# A nanobody against an anti-sigma factor antagonist

The target is an anti-sigma factor antagonist: MEEQRSDRFAVTVSVGDRAVDVRAVGEVDIATVGTLRAALWSAPARPVLRLHLAGVRLLSAAGVRAVVAAHLRIRAQGGELVLVEPTPTVLRVLRATGLHRVVPITGADPTQAIGGGIAGRQRPEQPGDLPVALVA

The starting nanobody, numbered sequentially along its chain: EVQLVESGGGLVQPGGSLTLSCAASGSIRSIDVMAWYRQAPGKKRELVAGIVSDGYAVYADSVKGRFTISRDNAKNSVYLQMNSLRAEDTAVYYCAVLAEGDPLSFHWGQGTLVTVSS

In silico complex, binder last:
């Protein structure tokens, strides 16, 4: 597991056979976005890259640009970028920018969350077809 | 707001060429990402090519070697040179941009039809 961090932001990368999981924690702004960008750009190609946003308290315009650039790169490689469990604050940004219509978002429904099938440690997660929610 | 004007679509024979153009105008400080997507009848909209602000371009495998994306930052314009066209390239082609504005936002054009047929 690779780990990159600063005082206000950290990213952890886990590489599996079929997916890369990038877990972000903290604030993504002009000062911290380089760490996120480096993790997304250097991740090995897999059918899915899951960017976990449950720990992200702030996603600035710089962060949105990094997500779009990663989406383009991953789609060109034949993969798919998926945004997982955005916080309410981050989800608001994704909606305001229109990115929610471009990049799949999952884990917003508590009955489908890892605890209901995705989040937490009370039950095992199943890899595979995660639901993709279109958030208007 | 941001307006996208697409042009260059049309009817072309297999093996032919077309150049698509897209100009962005309106309340724009800058454009970070420019891209072309396409949608054939009954299919999902898919990425064809994209170009980010540093000039890095990406292509879907199905068009690599045949299509070239370029941008003119002074004109806020993106171009798609399409060569060696095939019937499967028939689709409505959409320009898309991530525009710096108030707010930063992703915008789509209205689409231009490309038909590749004998």

All structures and binding outcomes here come from computation, and none is measured.

## The CDR3 and CDR2 loops

The binder's F106, in CDR3, forms a backbone-to-backbone hydrogen bond with target T97 and rests against target V102. How does the F106T candidate stack up against the starting design?

Result: Behind it in predicted binding, so the start remains the reference, the best design so far and the basis for each candidate. The candidate has no reliable modelled placement on the target. Small, polar threonine probably cannot replace the ring's hydrophobic packing.

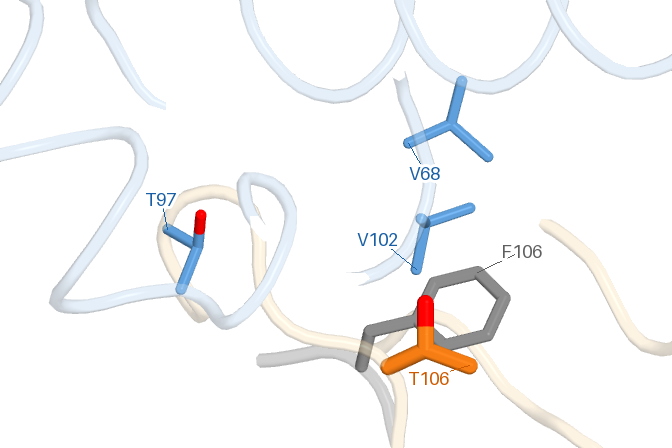
F106T overlaid on the earlier pose, with the old side chain gray, the new one orange, and target V68, T97 and V102 blue. Each close-up shows one of several predicted models, with close polar atoms joined by dashes; the description keeps to bonds found in a majority of the models.

The binder's D54, in CDR2, has no consistent contact with the target. True or false: D54G would favor binding relative to the reference?

Result: True, by a large predicted margin, and D54G is carried forward. Glycine makes no consistent contact either, so contacts do not explain the gain. It may ease a tight turn or remove an unhelpful charge.

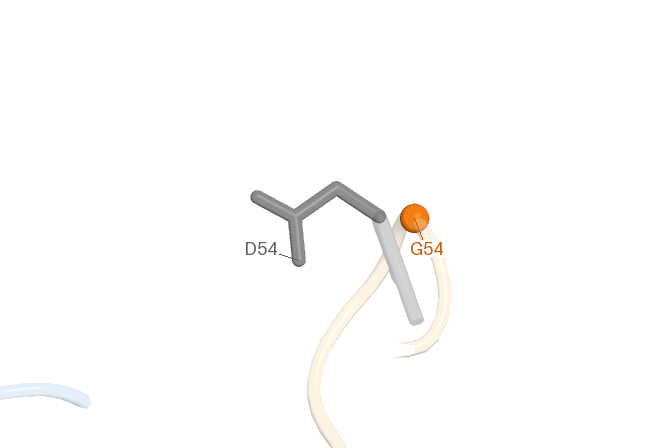
D54G, with no target residue near enough to draw.

In the new reference, binder F106 bonds to the backbone of target T97 and touches target L99 and V102. What is the binding outcome of F106L?

Result: A large predicted reduction, and the edit is dropped. Leucine keeps the hydrogen bond and the V102 contact but loses L99. It probably covers this hydrophobic patch less fully than the ring does.

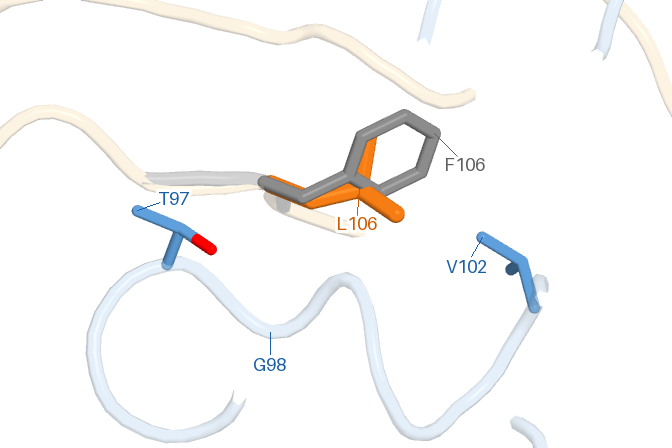
F106L beside target T97, G98 and V102.

## CDR1 and the middle of CDR3

The binder's D32, in CDR1, lies against target R65 and forms a salt bridge with it. Does D32Q raise, lower or preserve binding?

Result: It lowers predicted binding, so D32 stays. Glutamine still touches R65, but a neutral amide cannot form the salt bridge, which likely contributes to the loss.

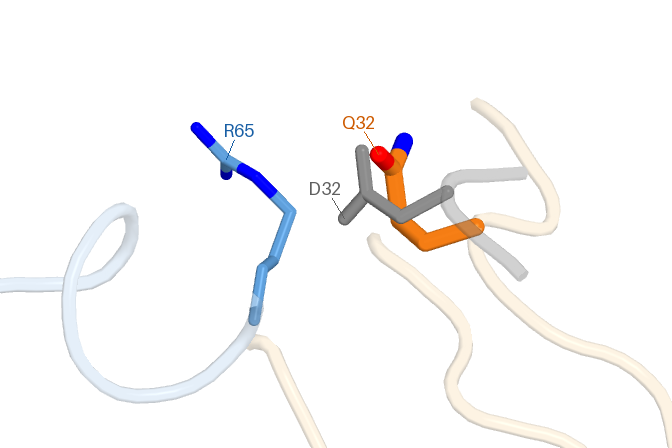
D32Q beside target R65.

The binder's L104, in CDR3, nestles against A61, V64 and R65 on a target helix. How does L104G compare with the reference?

Result: Far behind it in predicted binding, and leucine is retained. No dependable bound arrangement emerges. Glycine removes the whole side chain, presumably taking away a hydrophobic anchor.

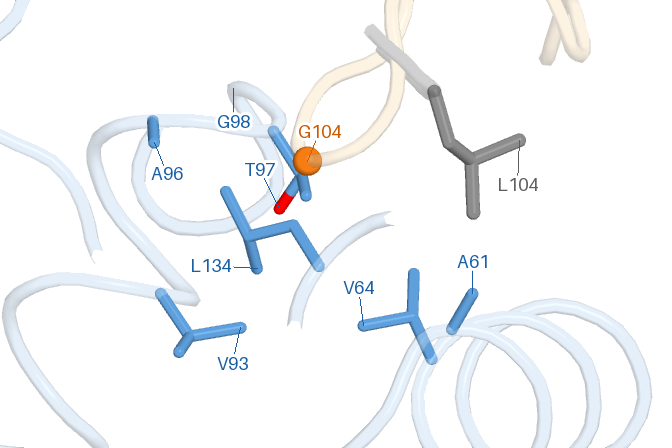
L104G overlaid on the earlier pose, near target residues including A61, V64 and T97.

The binder's S105 sits against target T97. True or false: S105E would favor binding?

Result: False; it is predicted to disfavor binding strongly and is set aside. Glutamate still touches T97, so the contacts leave the loss unexplained. A longer, charged side chain may be hard to accommodate between the binder's hydrophobic L104 and F106.

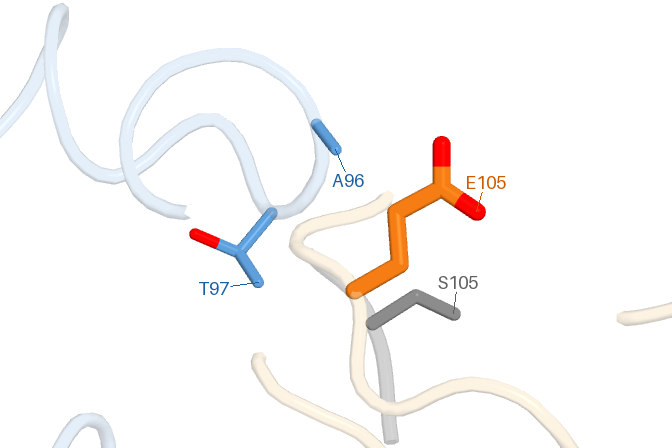
S105E beside target A96 and T97.

The binder's P103, also in CDR3, makes no lasting contact with the target. What does P103G do to binding?

Result: It brings a predicted improvement and joins D54G in the reference. Glycine adds no lasting contact, so the effect appears indirect. Removing proline's rigid ring may let neighboring L104 settle more comfortably.

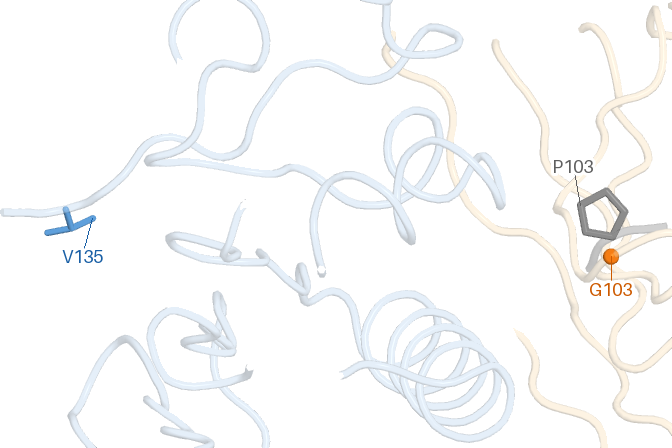
P103G with target V135.

## Binder positions 52, 32 and 106

The binder's V52, in CDR2, has no regular partner on the target. Does V52D raise, lower or preserve binding?

Result: It roughly preserves predicted binding and is not adopted. Aspartate finds no partner either, and binder V33 loses its contact with target V68. The position seems not to need a hydrophobic side chain.

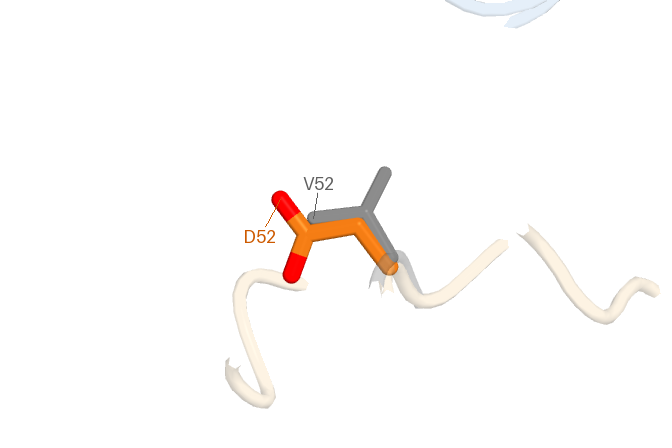
V52D, with no target residue close enough to show.

The binder's D32 touches target R65 and pairs with its charge. Where does D32E stand against the reference?

Result: Behind it in predicted binding, so aspartate stays. Glutamate keeps both the packing and the salt bridge, but binder L104 loses contact with R65. Taken with D32Q, this suggests that length matters: both replacements are a carbon longer and may fit less well around the arginine.

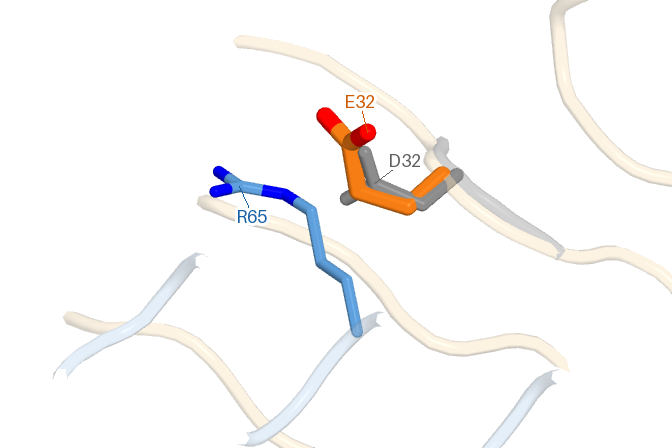
D32E beside target R65.

The binder's F106 now has its backbone bond to target T97 and packs against target V102. True or false: F106M would favor binding?

Result: False; predicted binding weakens, and the reference is unchanged. Methionine keeps both interactions, so the contacts alone give no reason. A flexible chain probably fills the site less well than a flat, rigid ring.

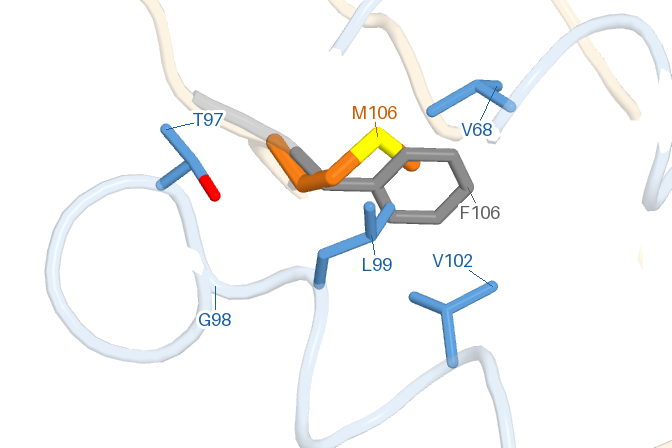
F106M among target V68, T97, G98, L99 and V102.

The binder's V52 still has no stable contact with the target. What is the binding outcome of V52N?

Result: A predicted improvement, and V52N enters the reference. Asparagine makes no stable contact, and binder V33 loses target V68 just as it does with V52D, so contacts do not account for the gain. A neutral polar group may suit this loop better than either valine or a negative charge.

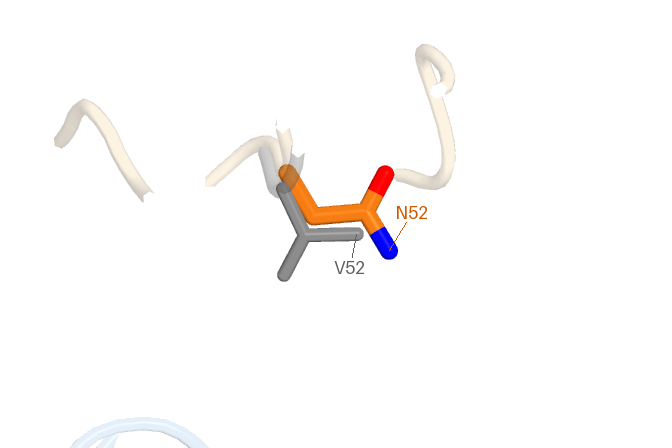
V52N, with no target residue within drawing range.

With V52N in place, binder F106 keeps its backbone bond to target T97 and its contact with target V102. Does F106L raise, lower or preserve binding in this setting?

Result: It lowers predicted binding and is again dropped. Leucine holds both interactions, while binder L47 loses contact with target A76. This reference has no contact between F106 and target L99 to lose, which points to a broader preference for the ring's size and shape.

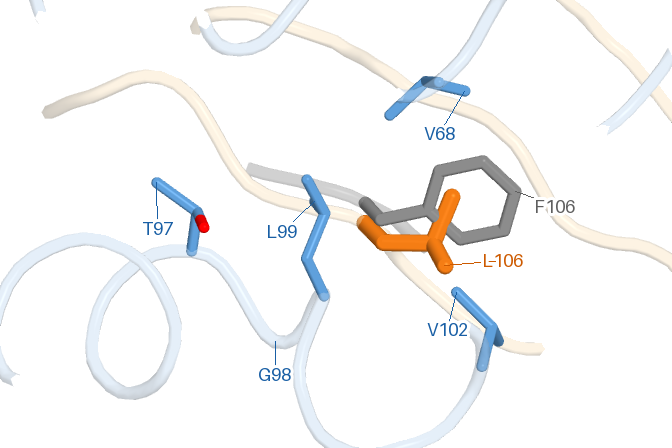
F106L among target V68, T97, G98, L99 and V102.

## CDR3 and the end of CDR1

The binder's L104 lies against target A61, V64 and R65. How does L104Y stack up against the reference?

Result: Far behind it in predicted binding, so leucine remains. Tyrosine touches A61 and V64 but not R65, and the binder shifts on the target. Binder F106 gains target V68, while binder V33 and L98 lose target L72 and R65, respectively. The bulky ring seems to fit only by displacing other parts of the interface.

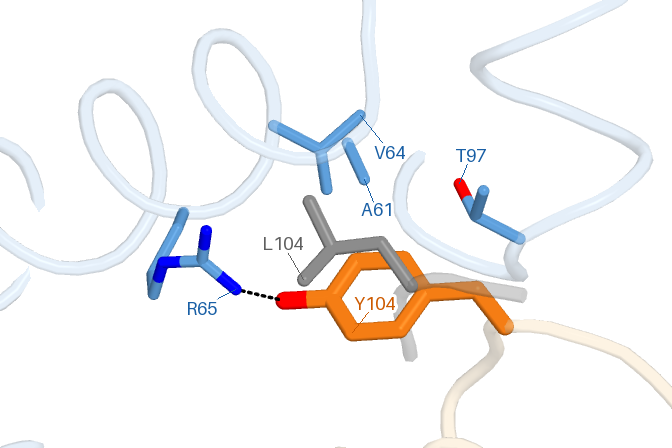
L104Y beside target A61, V64, R65 and T97.

The binder's A35, in CDR1, just grazes target L72. True or false: A35F would favor binding?

Result: False; predicted binding falls sharply, and alanine is kept. Phenylalanine only brushes target V68 and L72, and the binder moves. Binder F106 picks up target V68 and L99, but binder Y37 loses its hydrogen bond to target H71, and binder L47 loses target L72 and A76. The ring probably acts as a wedge that lifts the framework off the helix.

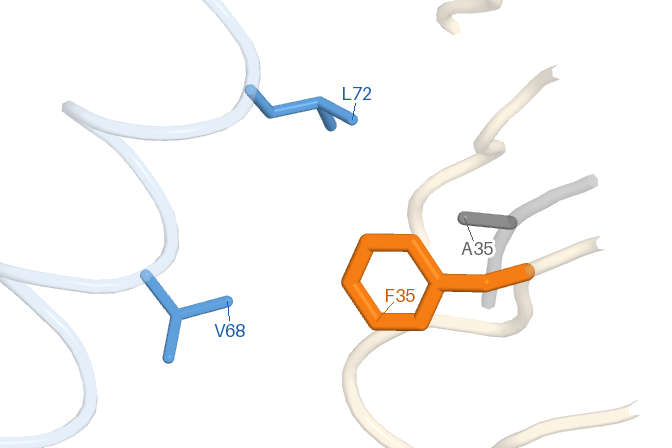
A35F beside target V68 and L72.

The binder's D102, in CDR3, has no persistent contact with the target. What does D102P do to binding?

Result: No meaningful shift is predicted, and the reference keeps D102. Proline also makes no persistent contact, which suggests that neither charge nor backbone freedom matters much here.

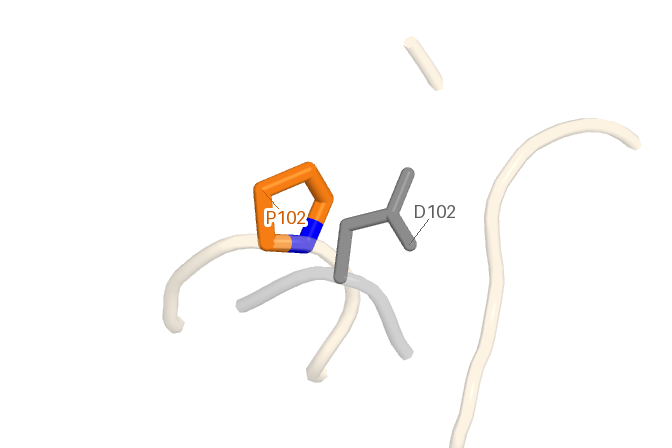
D102P, with no target residue near enough to appear.

The binder's L104 contacts target A61, V64 and R65 in the reference. Does L104S raise, lower or preserve binding?

Result: It greatly lowers predicted binding and is not kept. The candidate cannot be placed on the target with confidence. Serine, like glycine, probably offers too little hydrophobic surface, whereas tyrosine appears too bulky.

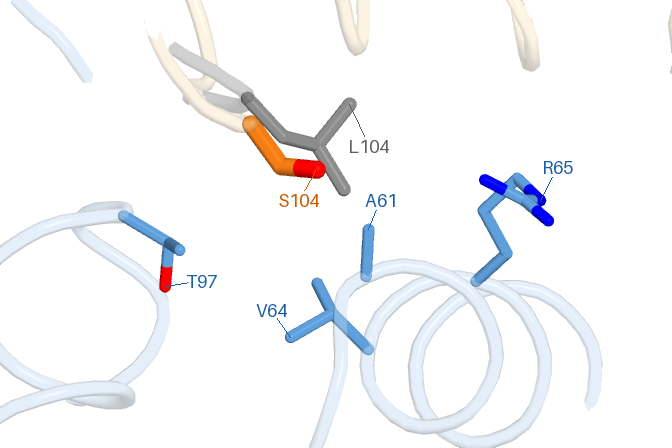
L104S with target A61, V64, R65 and T97.

## The whole interface

The best design overall carries V52N/D54G/P103G. Its predicted binding is far better than that of the start, and its interface is modelled with confidence.

Its sequence: EVQLVESGGGLVQPGGSLTLSCAASGSIRSIDVMAWYRQAPGKKRELVAGINSGGYAVYADSVKGRFTISRDNAKNSVYLQMNSLRAEDTAVYYCAVLAEGDGLSFHWGQGTLVTVSS

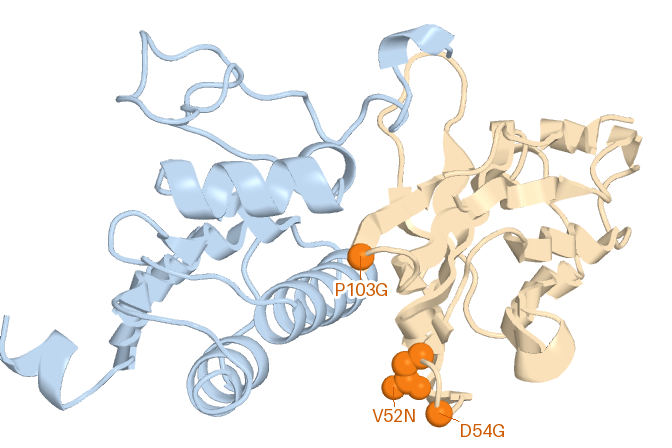
The final complex, with the target pale blue, the binder pale orange and the V52N/D54G/P103G positions as orange spheres.

The predictions favor a binder whose CDR3 lays well-fitted hydrophobic side chains on this largely helical surface. Leucine at 104 suits target A61, V64 and R65. Phenylalanine at 106 covers target V102 while its backbone bonds to target T97. Between them, serine at 105 is strongly preferred to glutamate, and in CDR1 a short aspartate at 32 is the best partner tried for target R65.

A second group of contacts follows the target's helix. Binder V33, L47 and V58 gather around target L72, binder Y37 hydrogen-bonds to target H71, and binder L98 meets target R65 and V68. Elsewhere, binder W108 touches target V102, and binder R45 reaches target P127 and G128. None of these binder positions is edited, so their preferences are untested, but a small residue at 35 appears to help Y37 and L47 stay seated.

Away from direct contact, the predictions favor glycine at binder positions 54 and 103 and asparagine at 52, possibly through effects on loop shape. They disfavor shrinking or enlarging L104, giving up the ring at 106, lengthening D32, placing a long acidic side chain at 105 and crowding position 35.